# Antibody substitutions against a methylated-DNA–[protein]-cysteine S-methyltransferase

An arginine flanked by two prolines is the most distinctive residue of this site. It lies in a loop of methylated-DNA–[protein]-cysteine S-methyltransferase from Methanomicrobia, beside a helical surface that mixes charged and hydrophobic side chains. The binder is an antibody Fv with a heavy chain (HC) and a light chain (LC), each numbered sequentially. Every structure and effect described here is computed, and no binding has been measured.

Target sequence: MDESETFQEAVLKLVMRIPKGRVTTYGSIATEIKGSVHAARAVGQALARNPRPGVIPCHRVVRSDGDVGGYSRGIAKKIELLRAEGIEIEGRRVKNINEVLFQFSSFSSVETG

Starting Fv: VH: QVQLVQSGAEVKKPGSSVKVSCKASGGSLSKSQVSWVRQAPGQGLEWMGWILSNYDQDNYAQKFQGRVIITADESSNTAYMELNSLKSEDTAVYYCAKGPEDSRKISLLELFSPFQIWGQGTMVTVSS VL: DIVLTQTPLSLPVSLGDQASISCRSSQSLLFSNGYTDLHWYLQKPGQSPKLLIYKASNRASGVPDRFSGSGSGTDFTLKISRVEAEDLGVYFCSQSFNGEKITFGAGTKLELK

Modelled complex:
Amino acid sequence: MDESETFQEAVLKLVMRIPKGRVTTYGSIATEIKGSVHAARAVGQALARNPRPGVIPCHRVVRSDGDVGGYSRGIAKKIELLRAEGIEIEGRRVKNINEVLFQFSSFSSVETG
Amino acid sequence: QVQLVQSGAEVKKPGSSVKVSCKASGGSLSKSQVSWVRQAPGQGLEWMGWILSNYDQDNYAQKFQGRVIITADESSNTAYMELNSLKSEDTAVYYCAKGPEDSRKISLLELFSPFQIWGQGTMVTVSS
Amino acid sequence: DIVLTQTPLSLPVSLGDQASISCRSSQSLLFSNGYTDLHWYLQKPGQSPKLLIYKASNRASGVPDRFSGSGSGTDFTLKISRVEAEDLGVYFCSQSFNGEKITFGAGTKLELK
């Protein structure tokens, strides 16, 4: 059955919406698709199976505490890509994550519209 | 059913810019990958870049980075390619081409390929 | 960048002949899910290119059965079982992209002897 493939495509399409210079969190994606942060582990699994890293920007998905998390091409590459997009990283952690946090419309765009 | 109609031929001087339009007669260009491909007289096809405006994503061939800007206007269902600092070697036919529309049935890999529909081409001649 | 090498560059034929065109990629175009990132276009004289074959072996809508594509990984072939006058023109293979870039082969001109 392809239910996990359907979930994976939904995750990857949300990831495509994250602009350069911004990040989002595994929990934010989980909430957008399932209405609950409880799916955050499943989001991480879907991103690990991303067939086109670099084109589908899964490197822009980090943990809510700012830790960059894993990446299929390795953490050093993830940090390199994020830095090339202007995101400051200290050690393994996004510096000032709230300044670069991208929120999908279901979280905050209603307040700004 | 979708057709891409491009703006007319242009003659330009070196150092100037050109902006070619590509209007779709159906569907939504903003939901599709739109590429620009050029062909110099007697030569092969050269990809210049694409835009996926619905995702605010773009990509340009290294050769054109900094000289080409690809945009789309959803309200007019029209894509544009602007090429700056023209040289005689930029004399070519410029094509817009689009991939499939994004949908639940299309994977992200399929969004970038293949080019299903091509415009008729726009000849741009750069001469002093 | 992925380089596509077409052979031959010129293919003289008589009408009714079988024709075969090769495209070789500098790296594999096969994804783990079976997707193969190789496509064929025909450009007739004075016309824009038209899609013939996508994902190595699938005929585009309206393309006659005499066209077939095959191959996997790095070696791909386009065959025309019986060449007709409307088949004359330049054939291009193309890969969509791996990591950002779309490339084309140099083209094969199918022409009468």

Binder residues carry the prefix HC or LC, and residues without a prefix belong to the target.

In the starting model, CDR-H3 spans helix and loop. HC D102 forms a salt bridge with K13, which also hydrogen-bonds to the backbones of HC S103 and HC I106. HC L108 lies against L12, K13, M16 and I56, while HC L109 meets P51 and R52. From CDR-H2, HC Y55 covers K13 and M16. Each candidate is built on and compared with the template, the best design up to that point.

## Candidate 1: LC F31D

LC F31D, in CDR-L1, leaves predicted affinity about the same. The phenylalanine rests against R52, whereas the aspartate forms a salt bridge with it, and LC N98 gains contact with P53. An arginine can pair with either an aromatic ring or a carboxylate, so this may be an even trade. The template is unchanged.

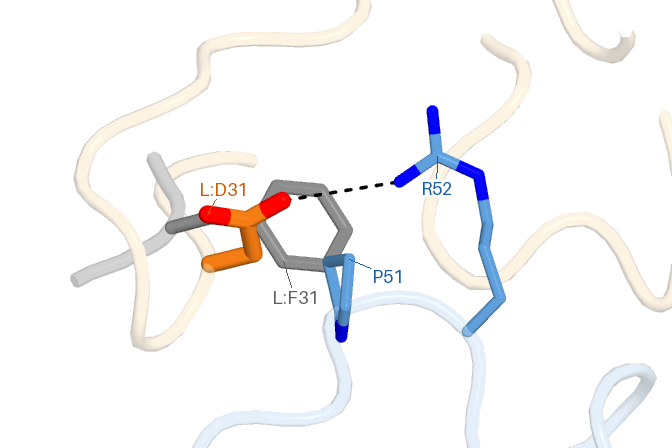
LC F31D beside target P51 and R52, with the old binder overlaid on the new pose, the old side chain gray, the new one orange and target residues blue. Throughout, dashed lines are the polar contacts of just the one model drawn; the text goes by what most predictions agree on, which may be fewer bonds.

## Candidate 2: HC I106H

The predicted effect of HC I106H, in CDR-H3, is neutral. The backbone hydrogen bond to K13 disappears, and the histidine only grazes E9 and K13. The contacts do not explain why this loss costs so little. The substitution is not kept.

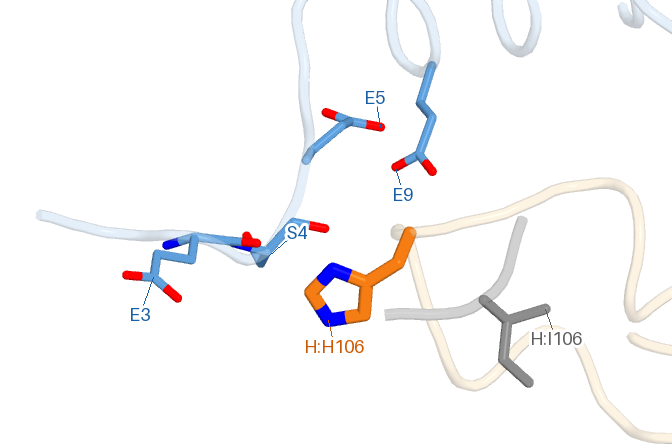
HC I106H with target E3, S4, E5 and E9.

## Candidate 3: LC F31E and LC E100L

Combining LC F31E in CDR-L1 with LC E100L in CDR-L3 gives a comparable predicted binder. LC E31 replaces the ring contact to R52 with a salt bridge, much as aspartate did. LC E100 only brushes V55, while the leucine settles against both R52 and V55. Both changes look chemically reasonable, but together they bring no clear gain, and neither is retained.

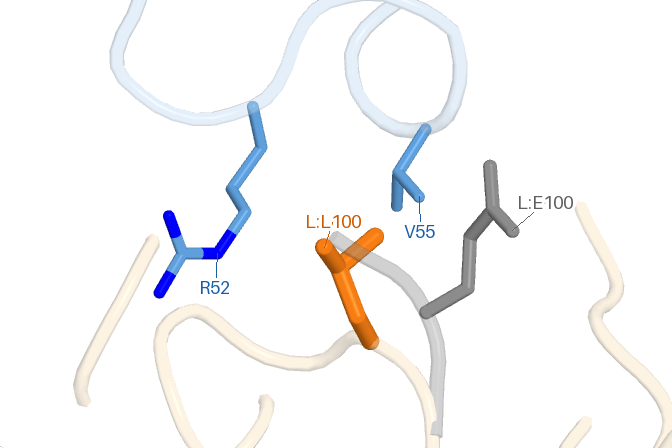
LC E100L near target R52 and V55, with the old binder overlaid on the new pose.

## Candidate 4: LC F97I

With LC F97I, in CDR-L3, predicted affinity hardly moves. The phenylalanine has only a marginal contact with R52, and the isoleucine has no persistent contact at all, so there is probably little to lose. Elsewhere, HC Q57 gains hydrogen bonds to R60 and the I18 backbone, without evident benefit. The starting design remains the template.

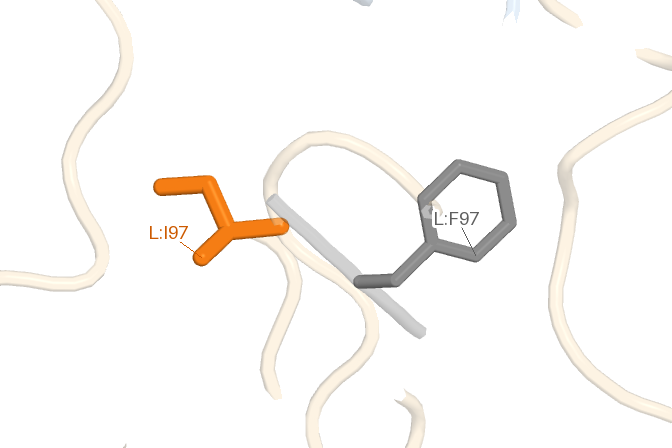
LC F97I, with the old binder overlaid on the new pose and no target residue close enough to be drawn.

## Candidate 5: HC S107R

HC S107R, in CDR-H3, makes a better predicted binder. The serine scarcely reaches E9, but the longer arginine lies against it. A positive side chain plausibly suits this end of the helix, where E5 and E9 sit a turn apart.

More distant changes may also contribute: HC Q57 hydrogen-bonds to R60 and the I18 backbone, and HC D58 forms a salt bridge with K20. This candidate becomes the template.

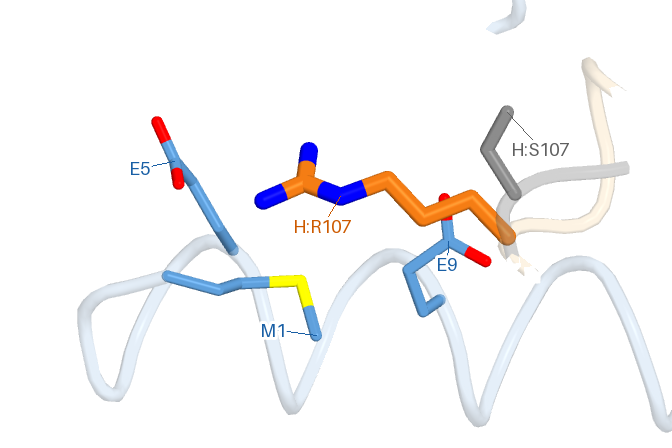
HC S107R with target M1, E5 and E9.

## Candidate 6: LC F31D

On the template carrying HC R107, LC F31D has no clear predicted effect. Here the phenylalanine lies against P51 and P53, while the aspartate keeps just a glancing contact with P51 and forms no salt bridge. The same substitution can thus make different contacts in a different background. It is not adopted.

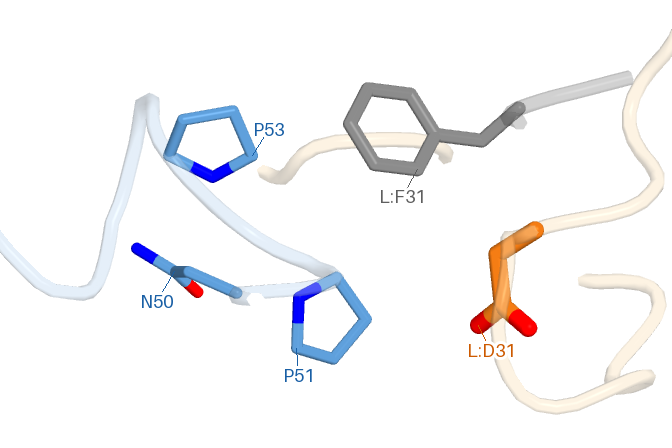
LC F31D with target N50, P51 and P53.

## Candidate 7: LC E100W

Predicted affinity increases with LC E100W, in CDR-L3. In the template, the glutamate touches G54 and forms a salt bridge with R73. The tryptophan instead lies against M16, V55 and I56, and the Fv repositions on the target. HC W50 loses contact with V55, and HC Q57 loses its bonds to I18 and R60.

Covering this hydrophobic patch appears to outweigh those losses. The leucine in candidate 3 contacted V55 but not M16 or I56, so the reach of the indole may matter, although that candidate differs in other ways too. LC W100 is carried forward.

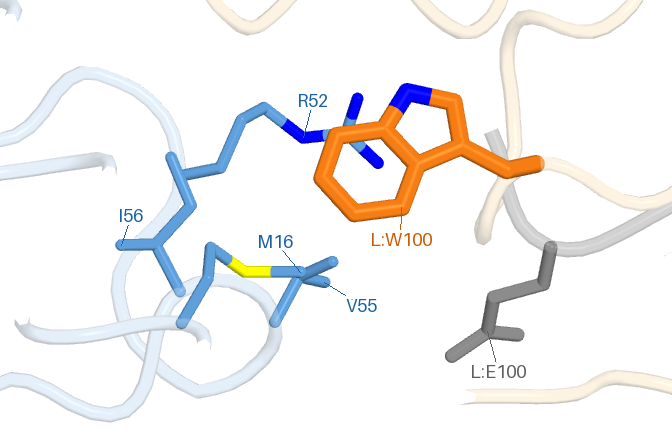
LC E100W with target M16, R52, V55 and I56, with the old binder overlaid on the new pose.

## Candidate 8: LC G99I

LC G99I, at the neighboring CDR-L3 position, produces a far better predicted binder. Glycine has no side chain and only skims R52, whereas isoleucine presses against M16 and V55, probably filling space left open over the hydrophobic patch.

The surroundings adjust as well. HC W50 meets M16, HC Y55 meets V110, and HC Q57 regains its bond to the I18 backbone, while LC W100 gives up I56. LC I99 joins the template.

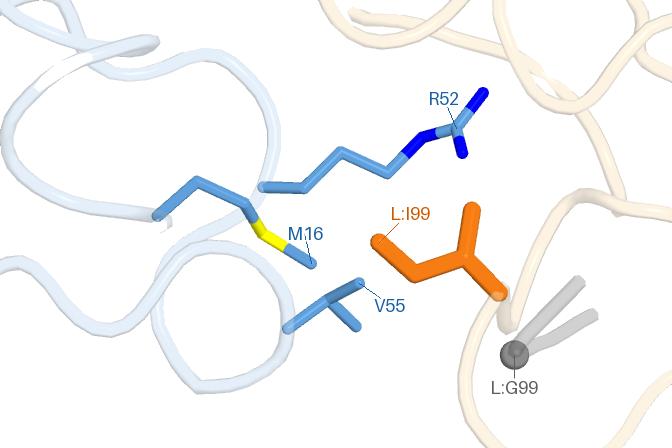
LC G99I with target M16, R52 and V55.

## Candidate 9: HC S103W

The predicted effect of HC S103W, in CDR-H3, is strongly negative. The backbone hydrogen bond to K13 is lost, the tryptophan lands on M16 and R17, and the Fv sits differently. HC W50 loses M16, and HC Y55 loses both K13 and M16.

New contacts from HC L108 to E9, HC L111 to M16 and HC F112 to R52 do not compensate. The bulky ring seems to disturb an established arrangement, and the serine stays.

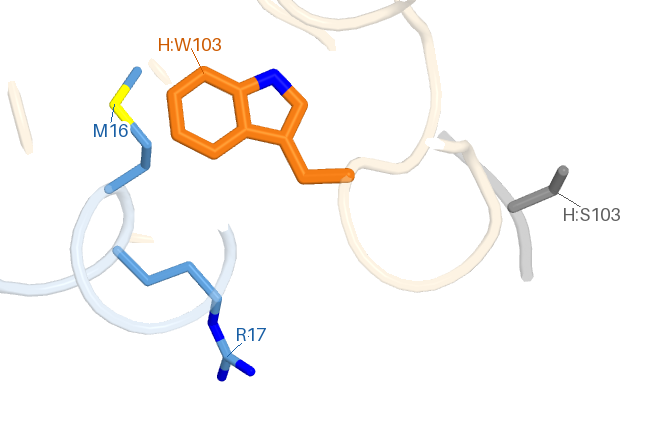
HC S103W with target M16 and R17, with the old binder overlaid on the new pose.

## Candidate 10: HC I106V

Predicted affinity is essentially unchanged by HC I106V, in CDR-H3. Valine preserves the backbone hydrogen bond to K13. Together with the histidine result, this suggests that the side chain here matters little. The template keeps its isoleucine.

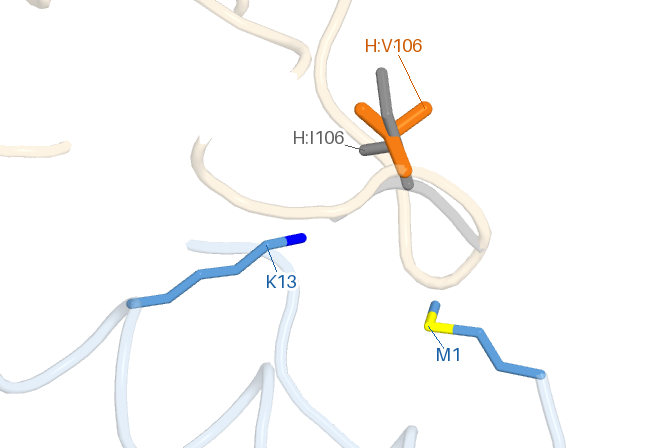
HC I106V with target M1 and K13.

## Candidate 11: LC F31D and LC S32Y

When LC F31D is paired with LC S32Y in CDR-L1, predicted affinity increases. Where the phenylalanine simply rests on R52, LC D31 contacts P51 and R52 and forms a salt bridge with the arginine. LC S32 hardly reaches P51, but the tyrosine lies against P51 and P53, and its backbone hydrogen-bonds to that of P51. LC N33 also meets P51, while the contacts from HC Y55 to V110 and from HC D102 to E111 are lost.

Aromatic rings fit well against prolines, so the pair may serve both the charge and the flat surfaces of this loop. LC F31D alone was neutral on earlier templates, but LC S32Y is not tested alone, so the gain belongs to the pair. Both enter the template.

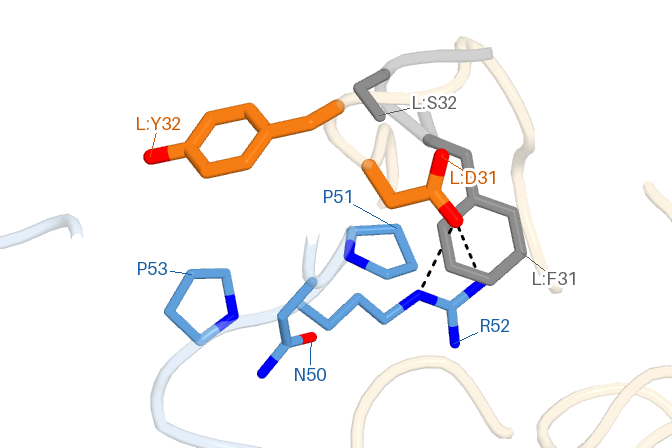
LC F31D and LC S32Y with target N50, P51, R52 and P53.

## Candidate 12: HC L109A

HC L109A, in CDR-H3, gives a poorer predicted binder. Leucine lies against R52 and I56, whereas alanine makes no lasting contact with the target. The shorter side chain probably leaves a gap, and the substitution is discarded.

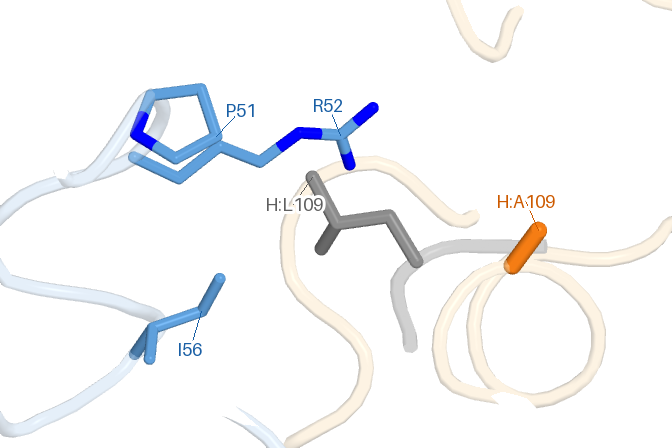
HC L109A with target P51, R52 and I56.

## Candidate 13: HC S103L

Predicted affinity decreases with HC S103L, in CDR-H3. The backbone hydrogen bond to K13 survives, but HC R107 loses its contact with M1 and its salt bridge with E5. Loss of the K13 bond therefore cannot explain both results at this position. More likely, larger hydrophobic side chains disturb how CDR-H3 sits. The template is retained.

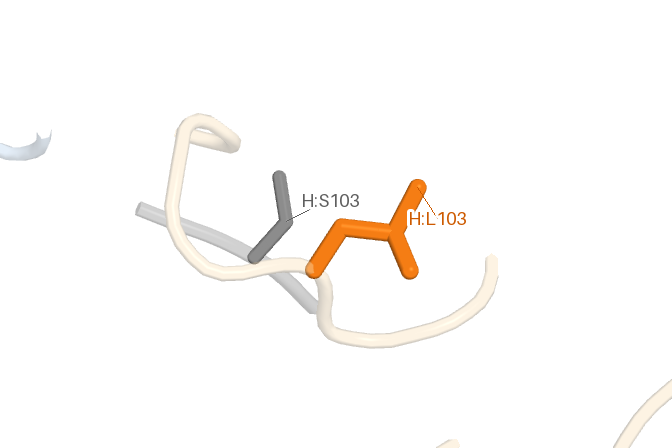
HC S103L, with no target residue close enough to be drawn.

## Candidate 14: HC L109Y

HC L109Y, in CDR-H3, yields a much poorer predicted binder. The tyrosine keeps the leucine's contacts with R52 and I56, adds P51 and hydrogen-bonds to N50. However, HC R107 loses M1 and its salt bridges with E5 and E9.

The larger ring may displace the loop, so that local gains come at a cost nearby. With alanine also unfavorable, this position appears to need a close fit in size. Leucine is kept.

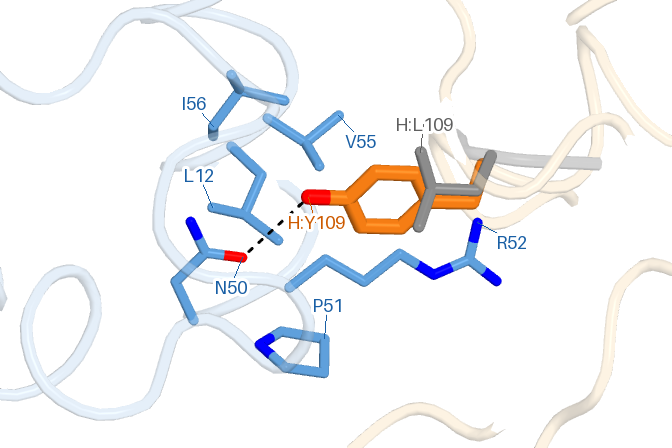
HC L109Y with target L12, N50, P51, R52, V55 and I56.

## The resulting design

The best design is candidate 11, which carries HC S107R and LC F31D, S32Y, G99I and E100W. It is a far better predicted binder than the starting Fv, and its interface is modelled with confidence.

Final Fv: VH: QVQLVQSGAEVKKPGSSVKVSCKASGGSLSKSQVSWVRQAPGQGLEWMGWILSNYDQDNYAQKFQGRVIITADESSNTAYMELNSLKSEDTAVYYCAKGPEDSRKIRLLELFSPFQIWGQGTMVTVSS VL: DIVLTQTPLSLPVSLGDQASISCRSSQSLLDYNGYTDLHWYLQKPGQSPKLLIYKASNRASGVPDRFSGSGSGTDFTLKISRVEAEDLGVYFCSQSFNIWKITFGAGTKLELK

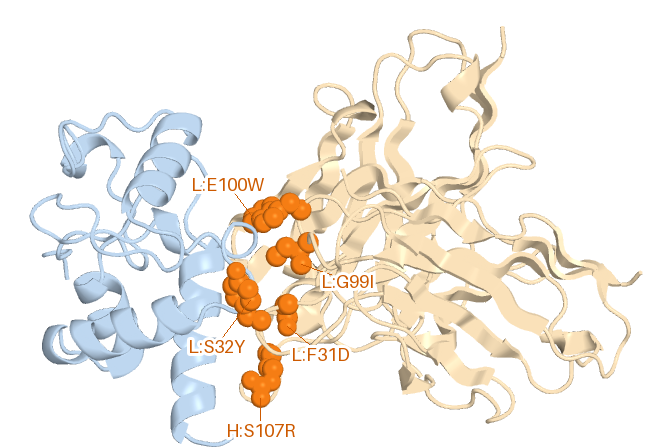
The final complex, with the target pale blue, the binder pale orange and side chains that differ from the start shown as orange spheres.

## What this target wants from a binder

The predictions favor large hydrophobic side chains over M16 and V55, supplied by LC I99 and LC W100. The isoleucine brings the largest predicted gain of any single step. HC L108 and HC Y55 add cover along the helix, and HC Q57 hydrogen-bonds to the backbone of M16 and I18.

Around this patch, the models favor complementary charges: HC R107 for E5 and E9, and HC D102 for K13, which also bonds to the CDR-H3 backbone. At the P51–R52–P53 loop, they favor acidic LC D31 together with aromatic LC Y32, with LC D37 also pairing with R52. An acid at LC position 31 alone brings no clear predicted gain.

HC position 106 tolerates the changes tried, but the predictions favor a small serine at HC position 103 and a medium-sized leucine at HC position 109. They argue against adding hydrophobic bulk at the first, shrinking or enlarging the second, and gaining local contacts at the expense of established ones along the helix.